The target was the hemolysin-type calcium-binding region protein from Microcystis.

Target sequence: MATIYGNNSNNSLNGTSSSDTIYGQAGHDNLYGNGGNDVIYGGTGSDNAYGGIGDDWLYGEDGNDKLFGDDGQDYLSGGAGDDTLTGGLGDDYLIGDAGNDVLGGGWGNDVLIGGLGIDVLAGGQGNDTLTGGANADFFDFYSPTYGVDWITDFSVIDDTILVYKTAFGLSSSGAILSNQFSIGSSATTASHRFIYDSVNGALFFDFDGLGGTAQVQIALLNTGLLLTNNDIVAT

Starting minibinder: DDDEDERPFGLIFKVAFENGISPYAPGTNEITSKSIDKEFEKTLAFVKKDPDKPEYKDMIAVLEAVVNKRKNR

Structure prediction before any mutation:
């Protein structure tokens, strides 16, 4: 177990294969936990922090930080500023806090909390829990096969669901077409692609509407939302 | 290794930041519905200056959808 200090300059700090504590201090730092269960504080300035292997705790603090949990069950806190948080492999916990943050859970069952500001939350593969927080937030879905994400606080006024058009078999970017969206338990036309069940909160994707392919649940939202095609945008 | 902030929406925040477009109300640390509308509108205007850039095509479509949704709320 080592404790490693930077200074107020831009530093590159490396942990050992054991559990370490790393303080970047001021400056734009590159901080590497490597092996072991590490604690990394970016400090002020825009920092890059890498947990490595093990269960790590990464705190960006002030500044526009990039935090990478890598392998293990990691805790990432962006702090103030516009931060980018990547959980990696394992079941991770990501908090953007203040600012416009981008949170990617990666593989595993992750918890993503955007906080204040405009945040983008991509759960990734697995069954993730996504809380956008205050203001306008975006919930980014890369594939209909990546599991079911629970969006705890979706607001039809402020929030948007993003879907990657290639994986969802859509030909155009932009808001999905009104004939591609339905409220109900299943598709009732061949054109339906997204179905919101307002009774139980399930959001489904259907590859072919009334075709032979069964719909898959991609998300769980609150019940009773006045969801429309304008809330789902292909990217 | 692909970076998920390179998806169209993550790149939108990068473009906004690199061009001084902020979600904060001027001279404050506050984020308001109005300041968010301004950020989206300014970012859309910026990327529309170079509409043929491949990375901007999808951004424009997404930003137009978002701006239109927020105007109609």
């Amino acid at each position: 177990m080592a404790t490693i200090y930077g200074n107020n300059s831009n530093n590159s700090l490396n942990g050992t294969s054991s559990s370490d504590t790393i303080y970047g201090q001021a400056g734009h730092d590159n901080l590497y936990g490597n092996g072991g269960n590490d604690v990394i504080y970016g400090g002020t300035g825009s920092d890059n922090a890498y947990g490595g292997i093990g269960d790590d705790w990464l705190y960006g603090e002030d500044g526009n930080d990039k935090l990478f949990g890598d392998d293990g069950q990691d805790y990432l806190s962006g702090g103030a500023g516009d931060d980018t948080l990547t959980g990696g492999l394992g079941d991770d916990y990501l908090i953007g806090d203040a600012g416009n943050d981008v949170l990617g859970g990666g593989w595993g069952n992750d918890v993503l909390i955007g906080g204040l500001g405009i945040d983008v939350l991509a759960g990734g593969q697995g069954n993730d829990t996504l809380t956008g927080g205050a203001n306008a937030d975006f919930f980014d879905f890369y594939s209909p096969t990546y599991g079911v994400d629970w969006i705890t606080d979706f607001s039809v006024i402020d929030d948007t669901i993003l879907v990657y058009k290639t994986a969802f078999g859509l030909s155009s970017s932009g808001a999905i077409l009104s004939n591609q969206f339905s409220i109900g338990s299943s598709a009732t036309t061949a054109s339906h692609r997204f179905i919101y069940d307002s009774v139980n909160g399930a959001l489904f994707f259907d590859f072919d509407g009334l075709g032979g392919t069964a719909q898959v649940q991609i998300a769980l939202l609150n019940t009773g939302l006045l969801l429309t095609n304008n809330d789902i945008v292909a990217t | 290794d692909d970076d998920e902030d390179e998806r169209p929406f993550g790149l939108i925040f990068k473009v906004a930041f690199e061009n001084g477009i902020s979600p904060y109300a001027p001279g404050t640390n506050e984020i308001t519905s109005k300041s968010i509308d301004k950020e989206f509108e300014k970012t859309l205007a910026f990327v529309k200056k170079d509409p043929d850039k491949p990375e901007y095509k999808d951004m424009i479509a997404v930003l137009e959808a978002v701006v239109n949704k927020r105007k109609n709320r």

All structures and binding outcomes here were predicted by computer, and none was measured in an assay.

The first mutant, D5S, was neither a better nor a poorer predicted binder than the start. The binder's Asp5, in a loop near the N-terminus, had only grazed the target's Val102, and serine made similarly faint contact with target residues Thr84, Thr86 and Val102. Next door, the binder's Glu4 moved from the target's Tyr142 to Ala122. The starting design was retained.

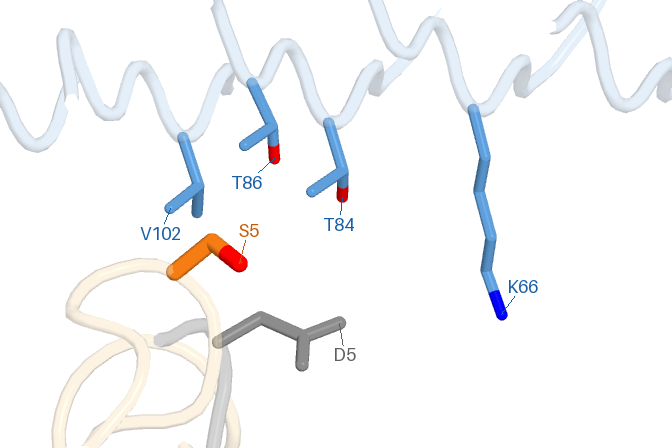
D5S, with the old side chain in gray, the new one in orange, and target residues Lys66, Thr84, Thr86 and Val102 in blue. Only one of the repeated predictions is pictured each time, with dashes for its possible hydrogen bonds; only those that persist from model to model count as bonds in the text.

A65E made a poorer predicted binder and was dropped. In the binder's third helix, Ala65 had rested against the target's Ala175 and Val233. With glutamate there, the binder could not be placed reliably on the target. A long, charged side chain probably fitted badly where a methyl group had met a nonpolar surface.

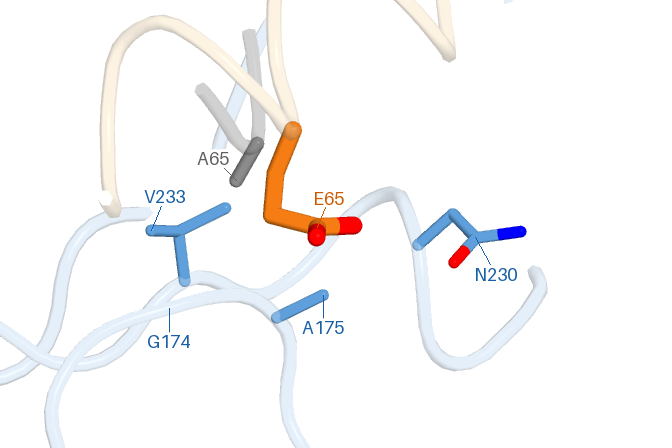
A65E, shown with target residues Gly174, Ala175, Asn230 and Val233.

With F17R, predicted binding stayed about the same. Phe17, in the binder's first helix, had skimmed the target's Asn64 and Asp82, and arginine formed a salt bridge with that aspartate. Charge pairs at the edge of an interface often gain little over contact with water, which may explain the result. Phenylalanine stayed.

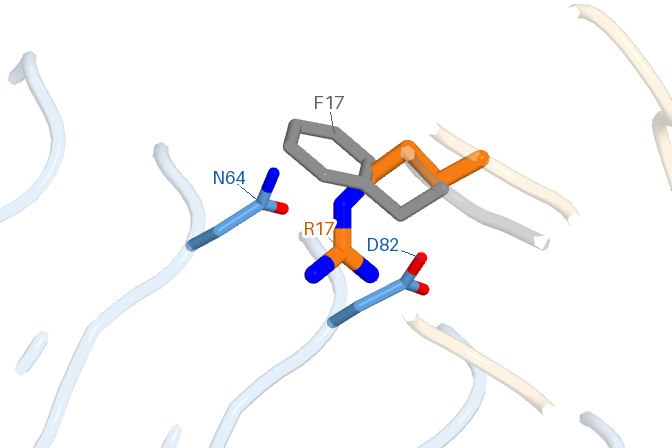
F17R, shown with the target's Asn64 and Asp82.

R7H gave a predicted binder comparable to the start and was not kept. The binder's loop residue Arg7 had made only slight contact with the target's Asp140, Tyr142 and Tyr164. Histidine found no consistent partner, and the binder's Glu4 came away from Tyr142. Apparently, little depended on those contacts in this design.

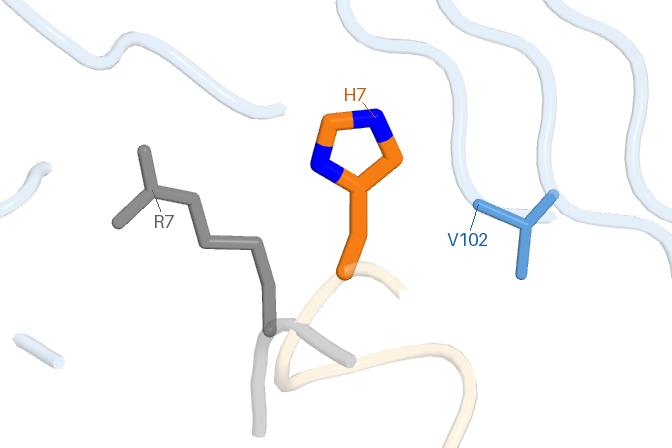
R7H and the target's Val102, with the old binder laid onto the new pose.

F17P also left predicted binding essentially unchanged. Proline gave up the light contacts with the target's Asn64 and Asp82. Elsewhere, the binder's Pro23 settled against the target's Ile118, while the binder's Phe9 lost the target's Val120. Proline often disturbs a helix, so its tolerance suggested that the interface asked little of position 17. It was not carried forward.

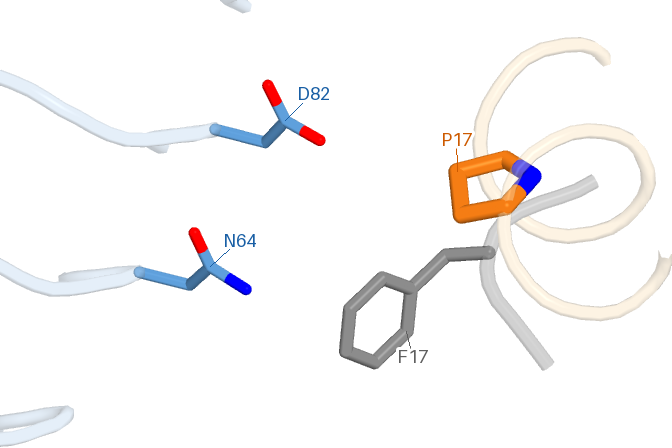
F17P, drawn with target residues Asn64 and Asp82.

The E4Y mutant was about as good a predicted binder as the start. The binder's Glu4 had lain against the target's Tyr142, whereas tyrosine at this loop position lay on the target's strand residues Gly104 and Ala122. Such small residues can leave room for a flat ring, but any benefit may have been offset as the binder's Phe13 lost contact with the target's Val102. Glutamate was retained.

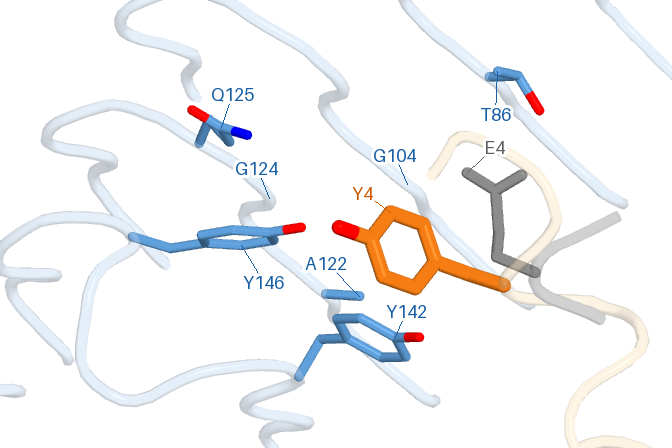
E4Y, with target residues including Gly104, Ala122 and Tyr142.

A65G yielded a poorer predicted binder and was discarded. Glycine removed the methyl group that had met the target's Ala175 and Val233, and no dependable arrangement of the complex emerged. Its flexibility may also have weakened the third helix. Together with A65E, this suggested a site suited to a small, nonpolar, helix-favoring side chain.

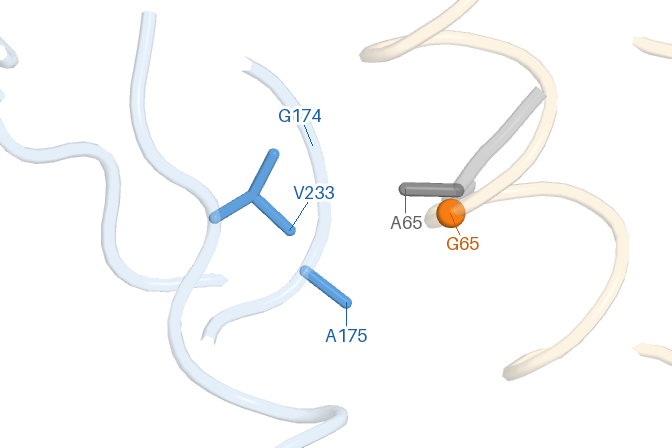
A65G, with the target's Gly174, Ala175 and Val233.

I31N made no appreciable difference to predicted binding. The binder's loop residue Ile31 had leaned on the target's Gly117, while the polar asparagine merely brushed the target's Asn100 and Asn135. The contact between the binder's Phe13 and the target's Val102 disappeared too. Neither lost contact seemed essential, and the start remained the best design so far.

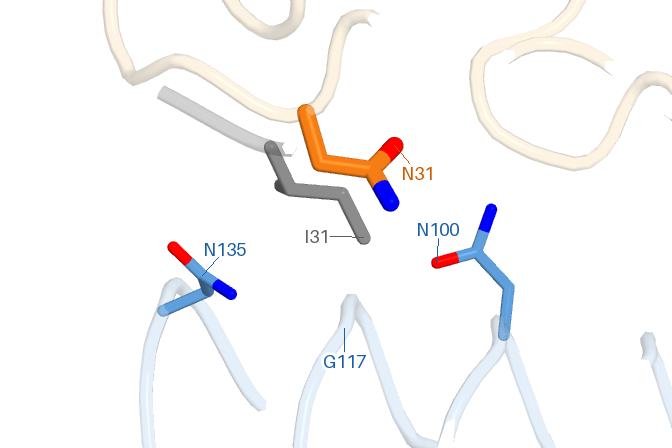
I31N, with target residues Asn100, Gly117 and Asn135.

F17Y produced an equivalent predicted binder and was set aside. Despite its added hydroxyl, tyrosine made the same glancing contacts with the target's Asn64 and Asp82 as phenylalanine. Aromatic, charged and helix-breaking residues had now fared alike at binder position 17, consistent with a peripheral role.

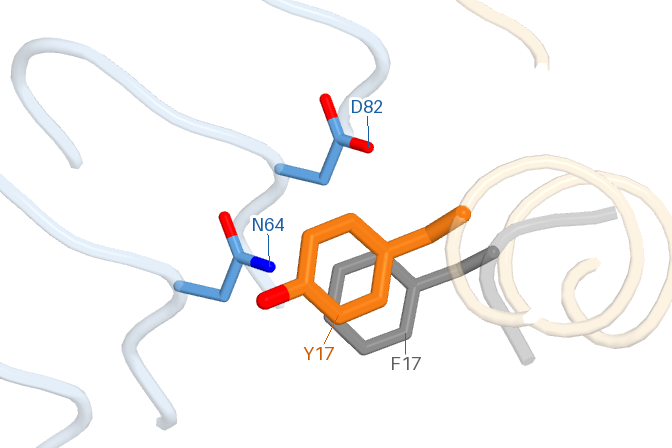
F17Y, alongside the target's Asn64 and Asp82.

Predicted binding held level with D5I. Where the binder's Asp5 had hardly reached the target's Val102, isoleucine sat firmly against it. Two branched nonpolar side chains are a reasonable match, but one such contact from a potentially mobile loop may have been too little to matter. The substitution was not adopted.

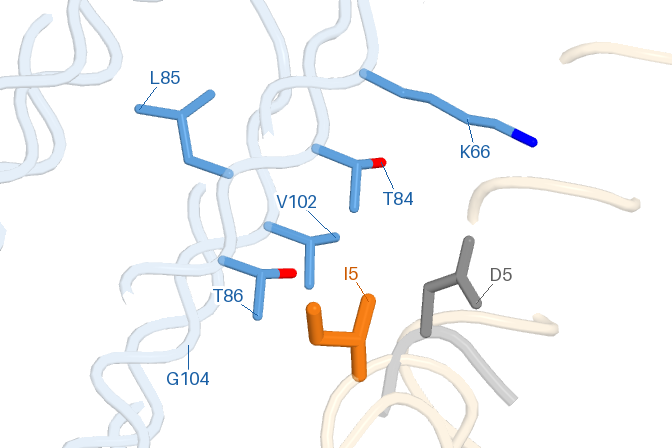
D5I, with target residues including Lys66, Thr84, Thr86 and Val102.

F40V was a poorer predicted binder than the start. From the binder's second helix, Phe40 had pressed against the target's Ile118 and Phe138, part of a hydrophobic patch also contacted by binder residues Phe9, Ile36 and Val66. The valine mutant's position on the target was uncertain. Valine was probably too short to cover both residues, and its branching near the backbone is less suited to a helix. Phe40 stayed.

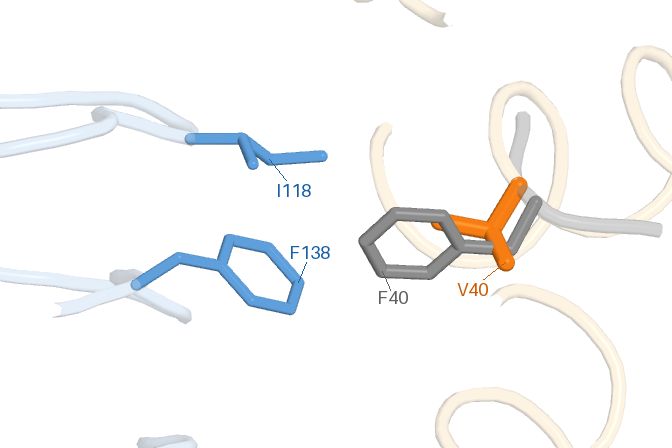
F40V, with the target's Ile118 and Phe138.

K69W also came out as a poorer predicted binder and was rejected. Lys69, in the binder's third helix, had donated hydrogen bonds to the backbone of the target's Val156 and Asp159 and formed a salt bridge with its Asp231. Tryptophan left no trustworthy model of the complex. A bulky, neutral ring with a single hydrogen bond donor presumably could not replace a charged amino group among these oxygens.

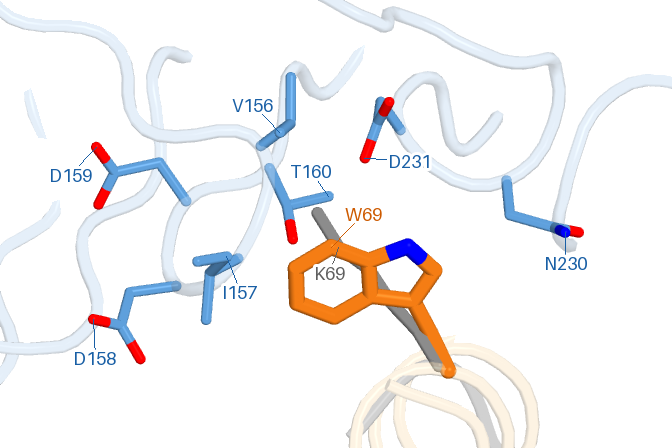
K69W laid onto the earlier design's pose, with target residues including Val156, Asp159 and Asp231.

E39F gave a far better predicted binder and became the best design so far. Glu39, in the binder's second helix, had hydrogen-bonded to the target's Asn100; phenylalanine gave up that bond and only lightly touched the target's Ile118. The binder's Phe13 and Pro23 also lost their packing against Asn100, and Phe13 parted from the target's Val102. These contacts did not explain so large a gain. One possibility was that a nonpolar residue suited the border of the hydrophobic patch better than a charge that had to shed water.

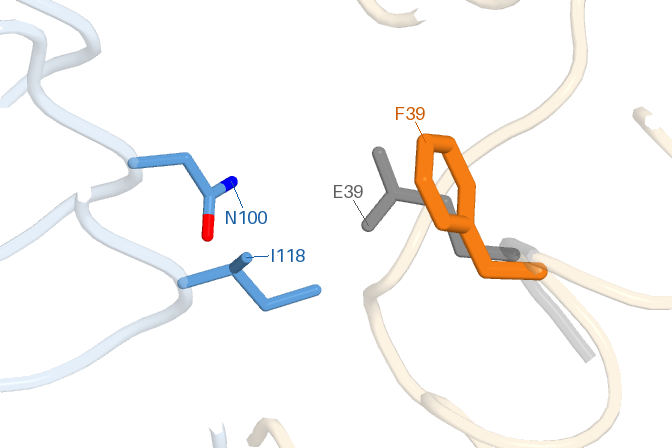
E39F, with target residues Asn100 and Ile118.

Adding F13L to the E39F design made a better predicted binder, and E39F+F13L became the best design so far. In the binder's first helix, Phe13 had sat against the target's Ile118 and Val120, while the smaller leucine just reached Val120. Meanwhile, the binder's Glu4 gained contact with the target's Gly104, and the binder's Asp5 formed a salt bridge with the target's Lys66. The benefit may therefore have been indirect, with less bulk letting the N-terminal loop settle differently.

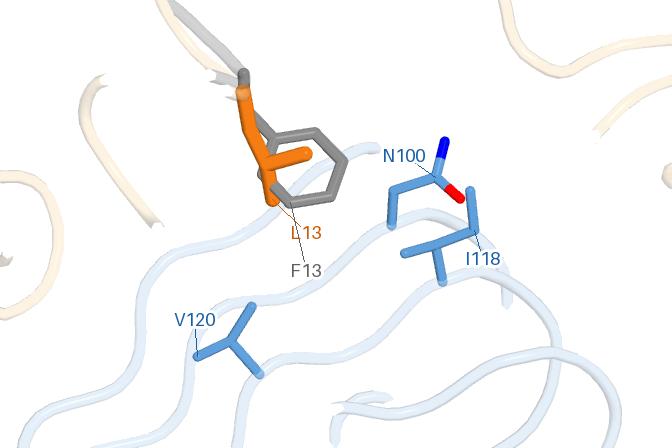
F13L, with the target's Asn100, Ile118 and Val120.

On this background, R7H was a far poorer predicted binder and was dropped. By now the binder's Arg7 had a salt bridge with the target's Asp140 and lay against its Tyr142. Histidine touched and hydrogen-bonded to Asp140 but, being shorter and mostly uncharged, reproduced neither of arginine's interactions. The new contacts of the binder's Glu4 and Asp5 vanished as well. Arginine had probably become an anchor for the loop, which would explain why a previously harmless substitution was now costly.

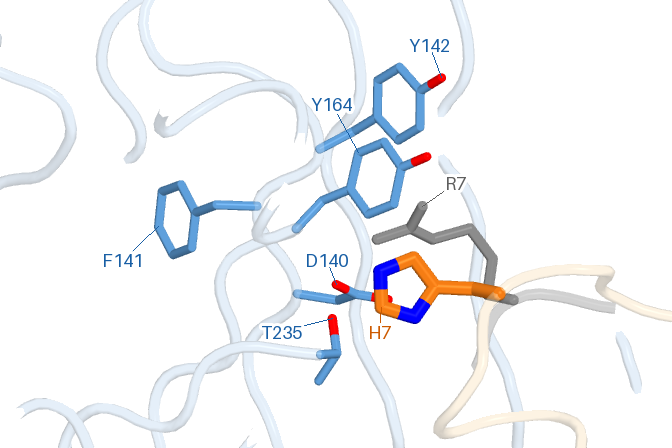
R7H, with target residues including Asp140, Tyr142 and Tyr164.

D5S, applied to E39F+F13L, resulted in a better predicted binder and was kept. The binder lost its salt bridge from Asp5 to the target's Lys66, and serine only skimmed the target's Thr84 and Val102. The binder's Glu4 also left the target's Gly104. The contacts offered no clear reason for the gain. Since D5S had been neutral in the starting design, its benefit appeared to depend on one or both substitutions adopted since.

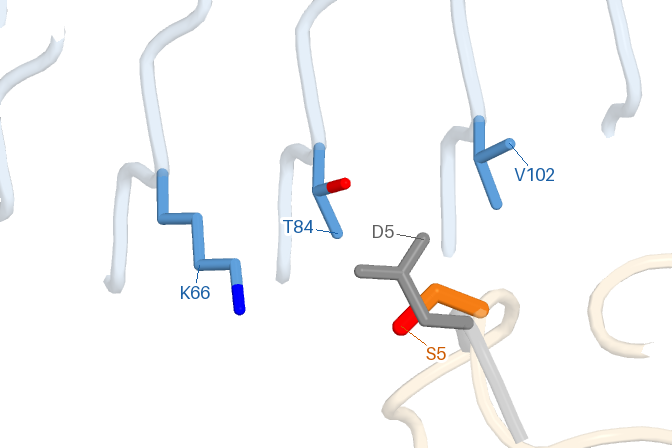
D5S, with the target's Lys66, Thr84 and Val102.

The overall best design was D5S+F13L+E39F, a far better predicted binder than the start, with a confidently modelled interface.

Final sequence: DDDESERPFGLILKVAFENGISPYAPGTNEITSKSIDKFFEKTLAFVKKDPDKPEYKDMIAVLEAVVNKRKNR

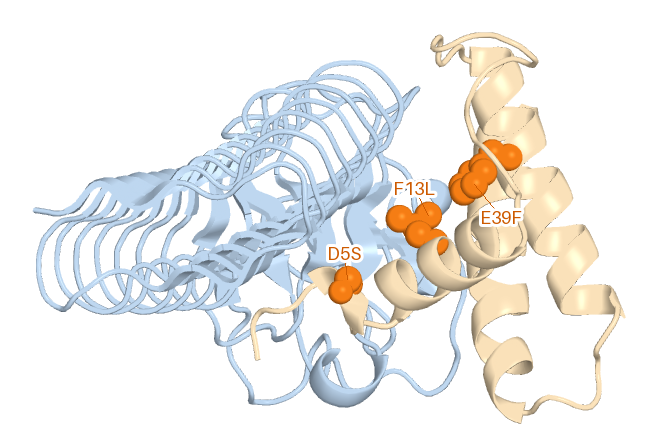
The whole final complex, with the target in pale blue, the binder in pale orange and the side chains that differ from the start as orange spheres.

For this target, the predictions favored hydrophobic cover over its Ile118, Val120, Phe138 and Leu162. In the final binder, Phe9, Pro23, Ile36, Phe39, Phe40 and Val66 supplied it, with Phe39 now resting fully against Ile118. Phenylalanine was preferred to glutamate at binder position 39 and to valine at 40, whereas leucine did better than phenylalanine at 13. On the third helix, the predictions favored a small alanine at 65 against the target's Ala175 and Val233, and lysine at 69 to meet the target's backbone oxygens and Asp231.

In the binder's N-terminal loop, arginine at 7 and serine at 5 were favored once Phe39 and Leu13 were present, although in the final complex Arg7 kept only its packing against the target's Tyr142. Binder positions 4, 17 and 31 were indifferent to the substitutions tried on the starting design. The changes to avoid, as predicted, were shrinking Phe40, giving Ala65 a long charged side chain or none at all, and trading the positive charge of Lys69 or an engaged Arg7 for an aromatic ring.